# Editing a minibinder against a bacterial cyclophilin-like domain-containing protein

The target was a bacterial cyclophilin-like domain-containing protein.

Target sequence: MEGKNKINIQIGENVLTATLVENSSAEALFAMLEAGPLTIHMNDYAGMEKVGSIGKLLPTNDQHIKAKPCDLILYLGDSLVIYYESNSWNFTRLGRIEGVTQKELKMILGRGDVTAVLTPAEKETN

Starting binder, the first template: MLSIEEELRAAVAELKRQGASLLELIGFLREFRRERVAENPEDRDEVQEVVHEVKYELKDEFENQ

All structures and binding outcomes described here were predicted by computer rather than measured.

1. The edit R30->W replaced an arginine on the binder's second helix that formed a salt bridge with target D78, hydrogen-bonded to target S79 and lay against target V51 and S53. Predicted affinity was lower than the template's. The mutant had no reliable placement on the target, perhaps because a bulky, neutral ring could not replace the charge pair with D78.

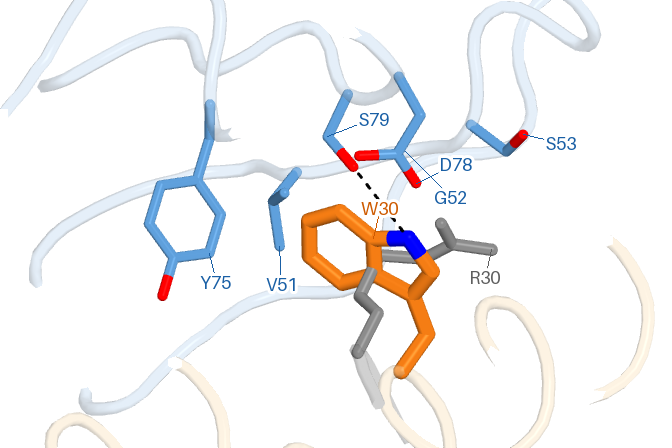
R30->W near target V51, S53, D78 and S79, with the old side chain in gray, the new one in orange and target residues in blue. Each close-up shows one of several predicted models, with close polar atoms joined by dashes; a bond that most other predictions lack is treated as absent in the text.

2. R30->K exchanged the same arginine, the partner of target D78 and S79, for another positive residue. This lowered predicted affinity, and the binding mode became uncertain. Charge alone was apparently insufficient: lysine lacks arginine's flat guanidinium group, which can donate hydrogen bonds in several directions.

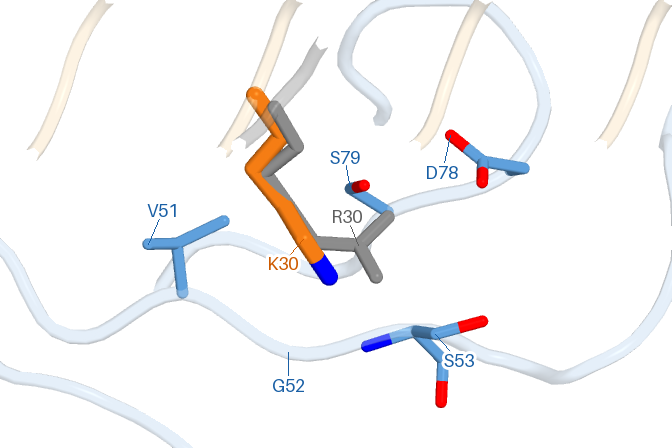
R30->K beside target V51, S53, D78 and S79.

3. L23->Y/Q48->L changed a second-helix leucine that rested on target L57 and D78, and a third-helix glutamine that hydrogen-bonded to target Y45 and touched target W89. The mutant had lower predicted affinity. Its contacts could not be assigned with confidence. Leucine cannot make glutamine's hydrogen bond and tyrosine needs extra room, so either edit could have been responsible.

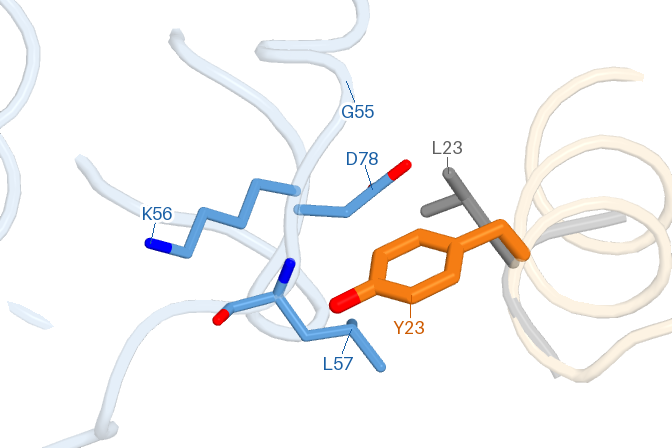
L23->Y overlaid on the template's pose, with target G55, K56, L57 and D78.

4. R30->T/R33->I replaced both the arginine facing target D78 and another one helical turn along, which formed a salt bridge with target E49 and leaned on target Y45 and Y75. Predicted affinity fell, and no dependable complex emerged. Short, neutral side chains presumably left both target carboxylates without partners.

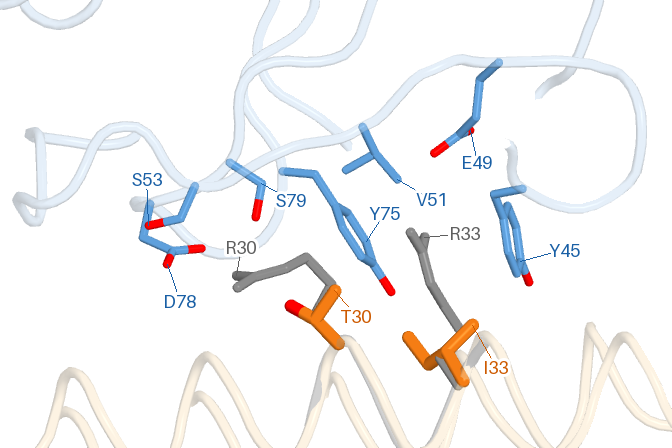
R30->T/R33->I overlaid on the template's pose, with target Y45, E49, Y75, D78 and S79.

5. R30->K/E49->D combined lysine at the position facing target D78 with a shortening of the binder's own E49, a third-helix residue that grazed target W89. The pair gave lower predicted affinity. The binder's placement was again unclear, and since lysine alone had done the same, the arginine's loss may have been explanation enough.

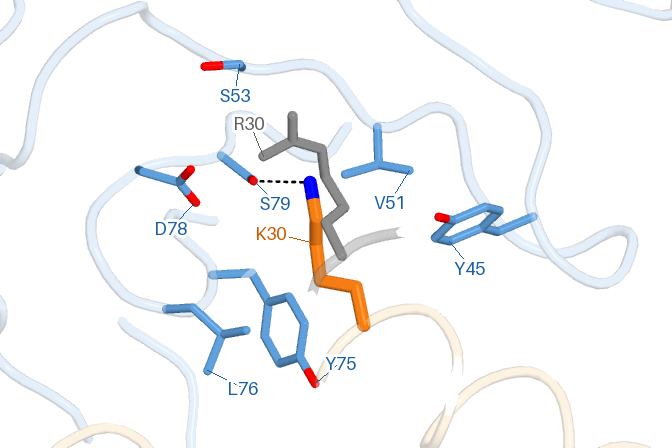
R30->K among target V51, S53, Y75, D78 and S79.

6. Q48->K/E49->V altered neighbors on the third helix, the first hydrogen-bonded to target Y45 and the second in faint contact with target W89. Affinity was predicted to be lower, with no well-defined bound arrangement. Lysine may have been a poor substitute for a neutral amide that both donates and accepts hydrogen bonds, though the valine's effect could not be separated.

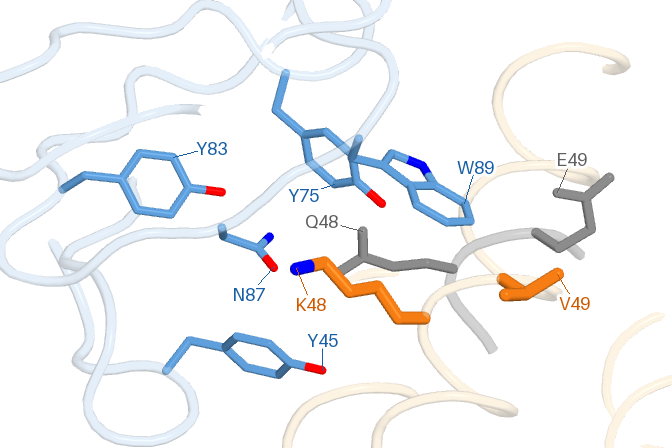
Q48->K/E49->V with target Y45, Y75, Y83, N87 and W89.

7. R30->H/R33->E substituted the arginines paired with target D78 and E49. Predicted affinity dropped below the template's, and the interface was left unresolved. Histidine is short and mostly neutral, while glutamate would bring a negative charge toward target E49, so both edits plausibly suited this acidic surface poorly.

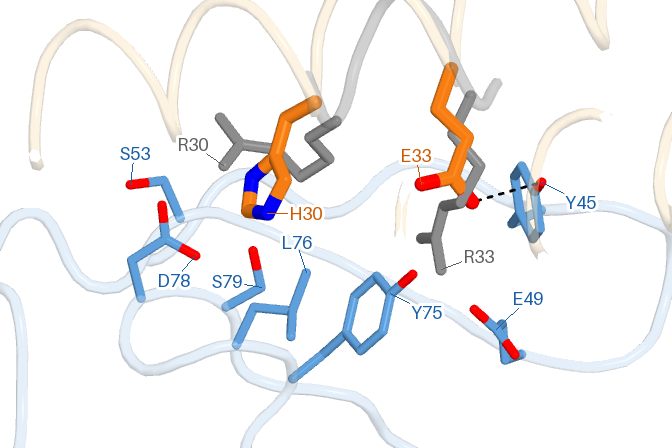
R30->H/R33->E with target Y45, E49, Y75, D78 and S79.

8. Y56->M replaced a third-helix tyrosine that hydrogen-bonded to target D62. Predicted affinity was about the same, and the template kept its tyrosine. Methionine found no consistent partner, suggesting that the bond to this target loop contributed little in the starting binder.

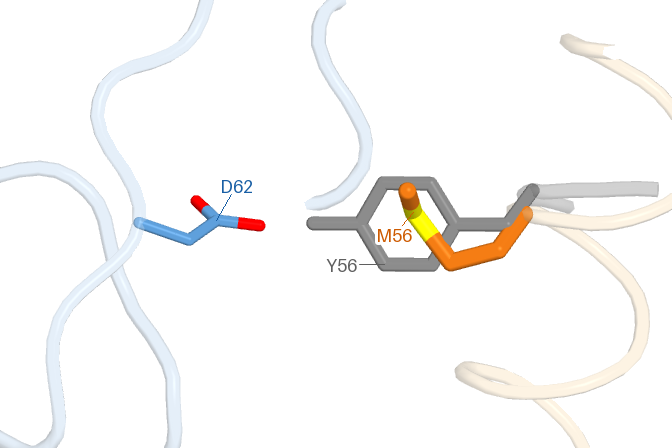
Y56->M with target D62.

9. Q48->W put a large aromatic residue in place of the glutamine that met target Y45 and W89. The result was lower predicted affinity, without a trustworthy bound structure. This single edit showed that the position mattered in its own right, probably because a slim amide could fit beside the target's rings while hydrogen-bonding to Y45.

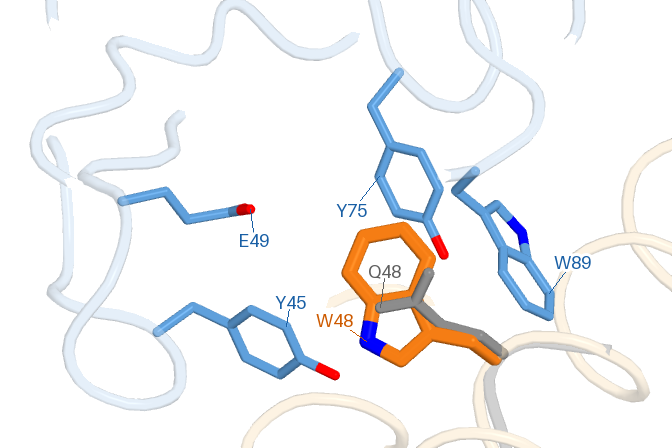
Q48->W overlaid on the template's pose, with target Y45, E49, Y75 and W89.

10. R30->E reversed the charge of the residue that engaged target D78 and S79. Predicted affinity declined, and the mutant could not be positioned reliably. Repulsion from D78 may have contributed, but the tryptophan and lysine results pointed to a broader need for arginine's shape and charge together.

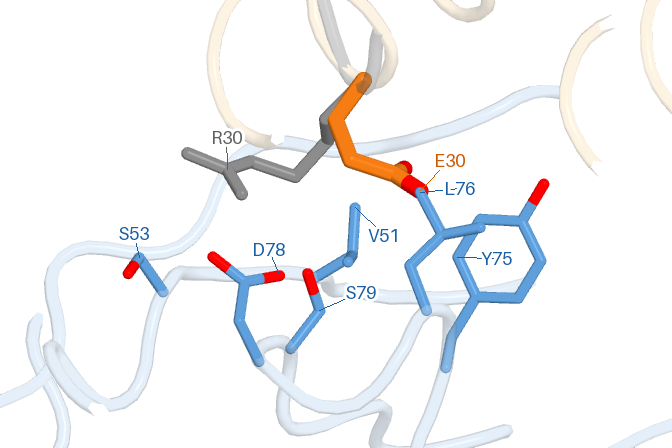
R30->E overlaid on the template's pose, with target V51, S53, D78 and S79.

11. R33->M/E49->Y changed the arginine that contacted target Y45, E49 and Y75, along with the binder glutamate at the edge of target W89. Predicted affinity came out lower, and the new contacts were uncertain. Methionine could mimic arginine's long nonpolar stem but not its salt bridge, a possible cause, although the added tyrosine may also have interfered.

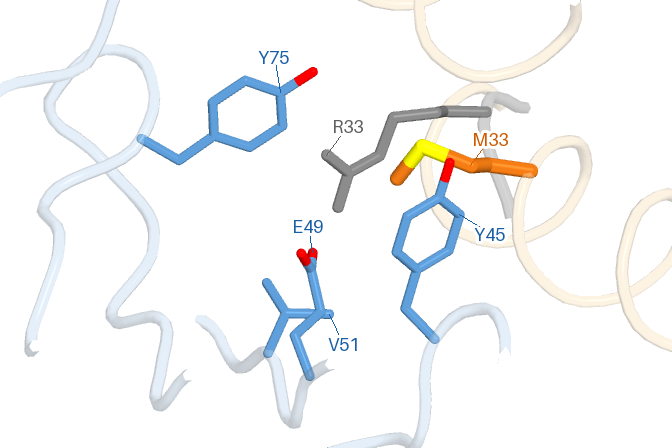
R33->M with target Y45, E49, V51 and Y75.

12. I26->A/E35->F changed two second-helix residues: an isoleucine seated against target L57, L76 and D78, and a glutamate with no lasting target contact. Predicted affinity was higher, and this mutant became the template. Alanine only brushed L76 and D78, and phenylalanine had no regular partner on the target. Less bulk at binder position 26 may have eased the helix's fit, but the contacts did not explain the gain or show which edit supplied it.

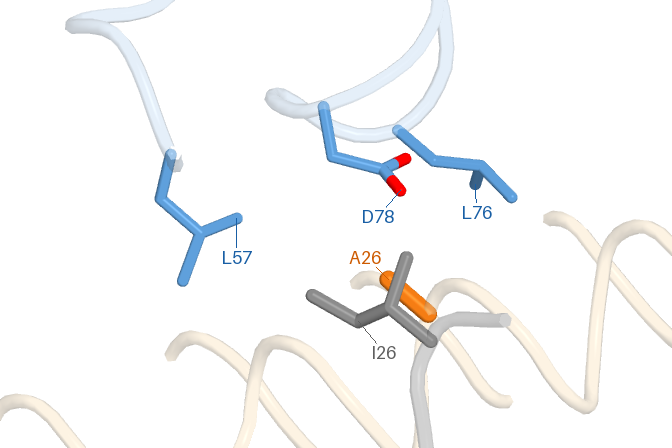
I26->A with target L57, L76 and D78.

13. A11->G/R44->M replaced a first-helix alanine outside the interface and a third-helix arginine that lay against target M48. Predicted affinity rose, and both edits were carried into the template. Glycine remained out of contact, while methionine lightly touched target Y45, A46 and M48. A neutral side chain may have suited that largely nonpolar patch, though neither edit was tested alone.

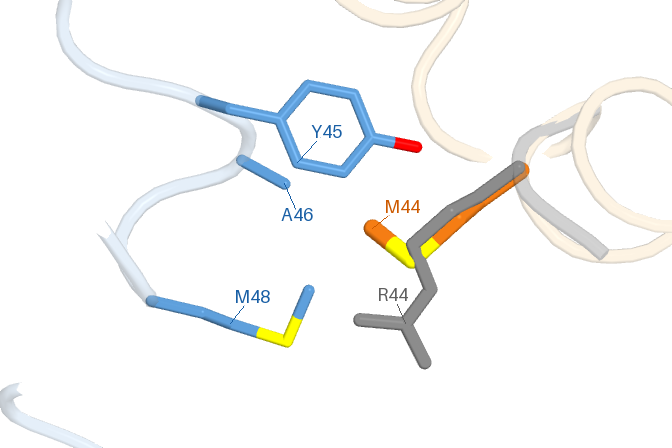
R44->M with target Y45, A46 and M48.

14. R33->L/E49->L placed leucines at the arginine paired with target E49 and at the binder glutamate, which now rested against target W89. Predicted affinity was far lower than the template's, and no convincing binding mode remained. Loss of the salt bridge was a likely cause, since isoleucine, glutamate and methionine at binder position 33 had also accompanied declines, though always alongside another edit.

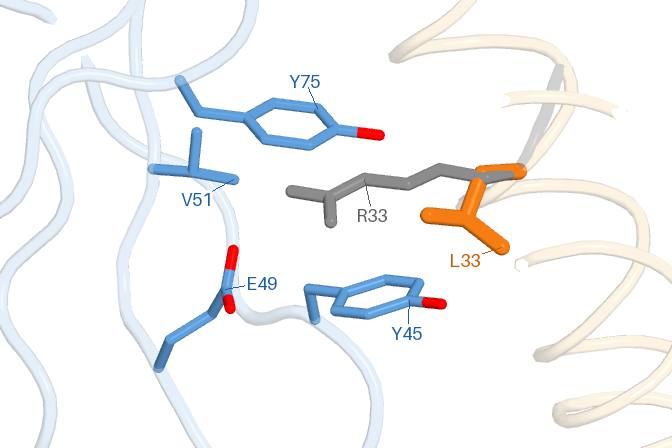
R33->L overlaid on the template's pose, with target Y45, E49, V51 and Y75.

15. K55->Y exchanged a third-helix lysine that leaned on target L76. The mutant had far higher predicted affinity and became the template. Tyrosine kept that contact and added a hydrogen bond to the backbone of L76. Elsewhere, binder V51 gained contact with the same leucine, while binder H52 lost contact with target W89. The tyrosine probably suited this loop because its ring could cover a nonpolar side chain while its hydroxyl reached the main chain.

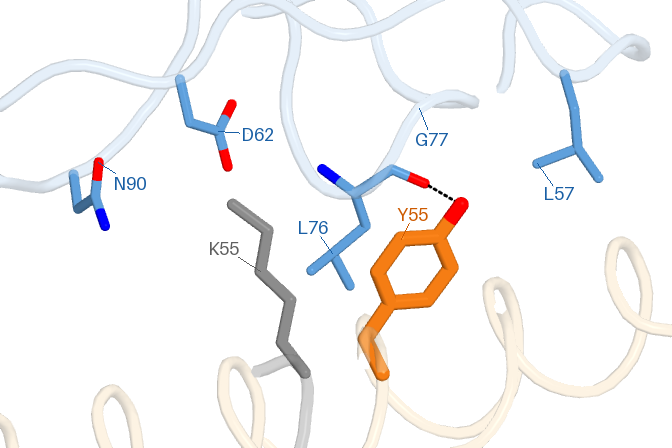
K55->Y with target L57, D62, L76, G77 and N90.

16. A26->S added a hydroxyl to the alanine, which by now sat against target D78. Predicted affinity was essentially unchanged, so the template retained alanine. Serine hydrogen-bonded to target D78 and the backbone of target L76. Those bonds may only have repaid the cost of stripping water from the polar groups involved.

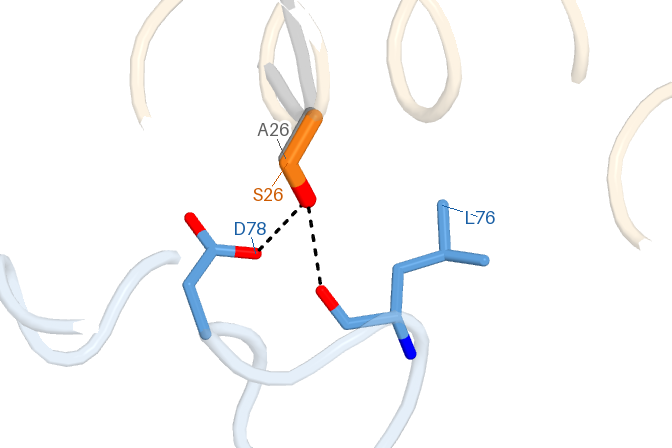
A26->S with target L76 and D78.

17. H52->S shortened a third-helix residue that touched and hydrogen-bonded to target N90. Predicted affinity moved higher, and the edit joined the template. Serine settled against target W89, binder Y56 gained a hydrogen bond to target N90, and binder V51 lost its contact with target L76. Removing the histidine ring may have given Y56 room to take over the bond to N90.

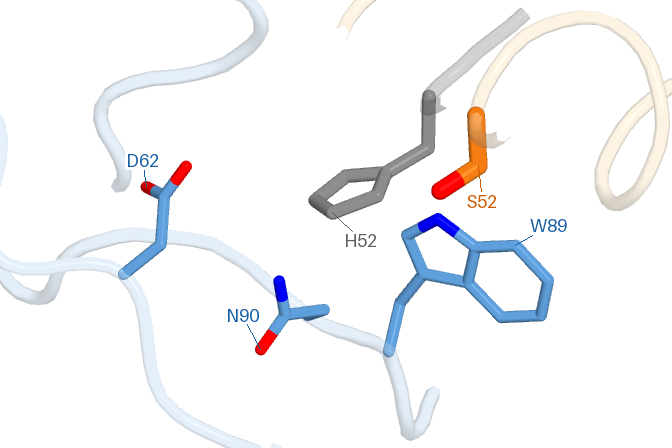
H52->S with target D62, W89 and N90.

18. L29->N put a polar amide in place of a second-helix leucine that just reached target L76. Predicted affinity fell sharply, and the template was kept. Asparagine touched L76 just as lightly. Binder M44 gained contact with target M48, but binder R30 no longer lay against target V51, binder S52 left target W89, and binder Y56 lost its bond to target N90. These scattered changes suggested that the leucine had helped hold the binding helices in position.

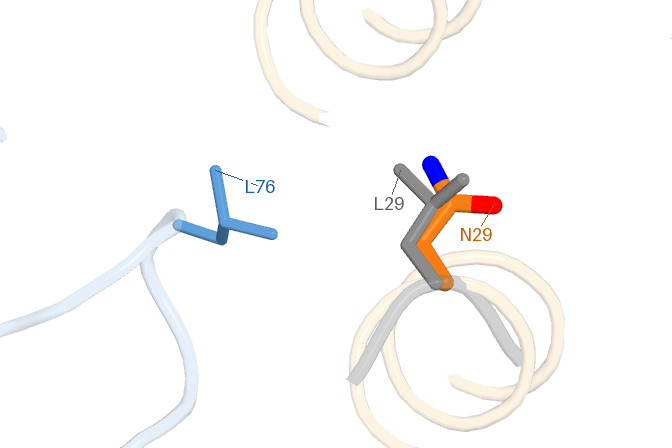
L29->N with target L76.

The best design overall was mutant 17, carrying A11->G/I26->A/E35->F/R44->M/H52->S/K55->Y. Its predicted affinity was far higher than the starting binder's, and its interface was modelled with confidence.

Final sequence: MLSIEEELRAGVAELKRQGASLLELAGFLREFRRFRVAENPEDMDEVQEVVSEVYYELKDEFENQ

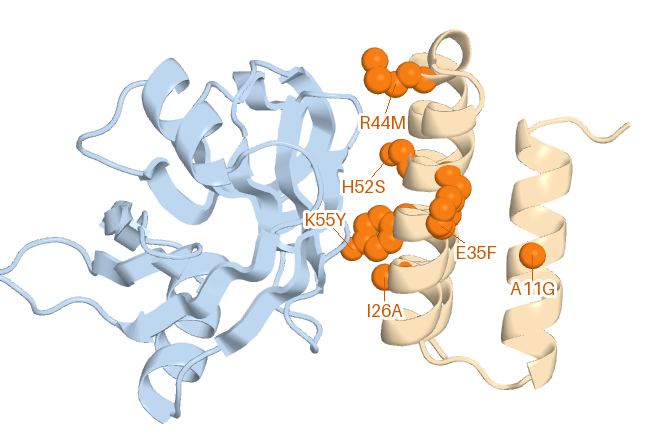
The whole final complex, with the target in pale blue, the binder in pale orange and side chains that differ from the start as orange spheres.

Against this target, the predictions favored arginines at binder positions 30 and 33 to pair with target D78 and E49, glutamine at 48 to meet target Y45 and W89, and tyrosine at 55 to engage target L76 and its backbone. They also favored a small serine at binder position 52, with binder Y56 reaching target D62 and N90. Around these, binder L22 and L23 covered target L57, binder R34 hydrogen-bonded to target N43, and binder V37 rested on target Y45, although none of those residues was tested individually. A small residue at binder position 26 and methionine at 44 were compatible with higher predicted affinity, but each arrived with a second edit.

The predictions disfavored replacing binder R30, even with lysine, and every mutant that gave up binder R33 or Q48. They also argued against swapping the nonpolar binder L29 for a polar amide, despite its slight contact with the target.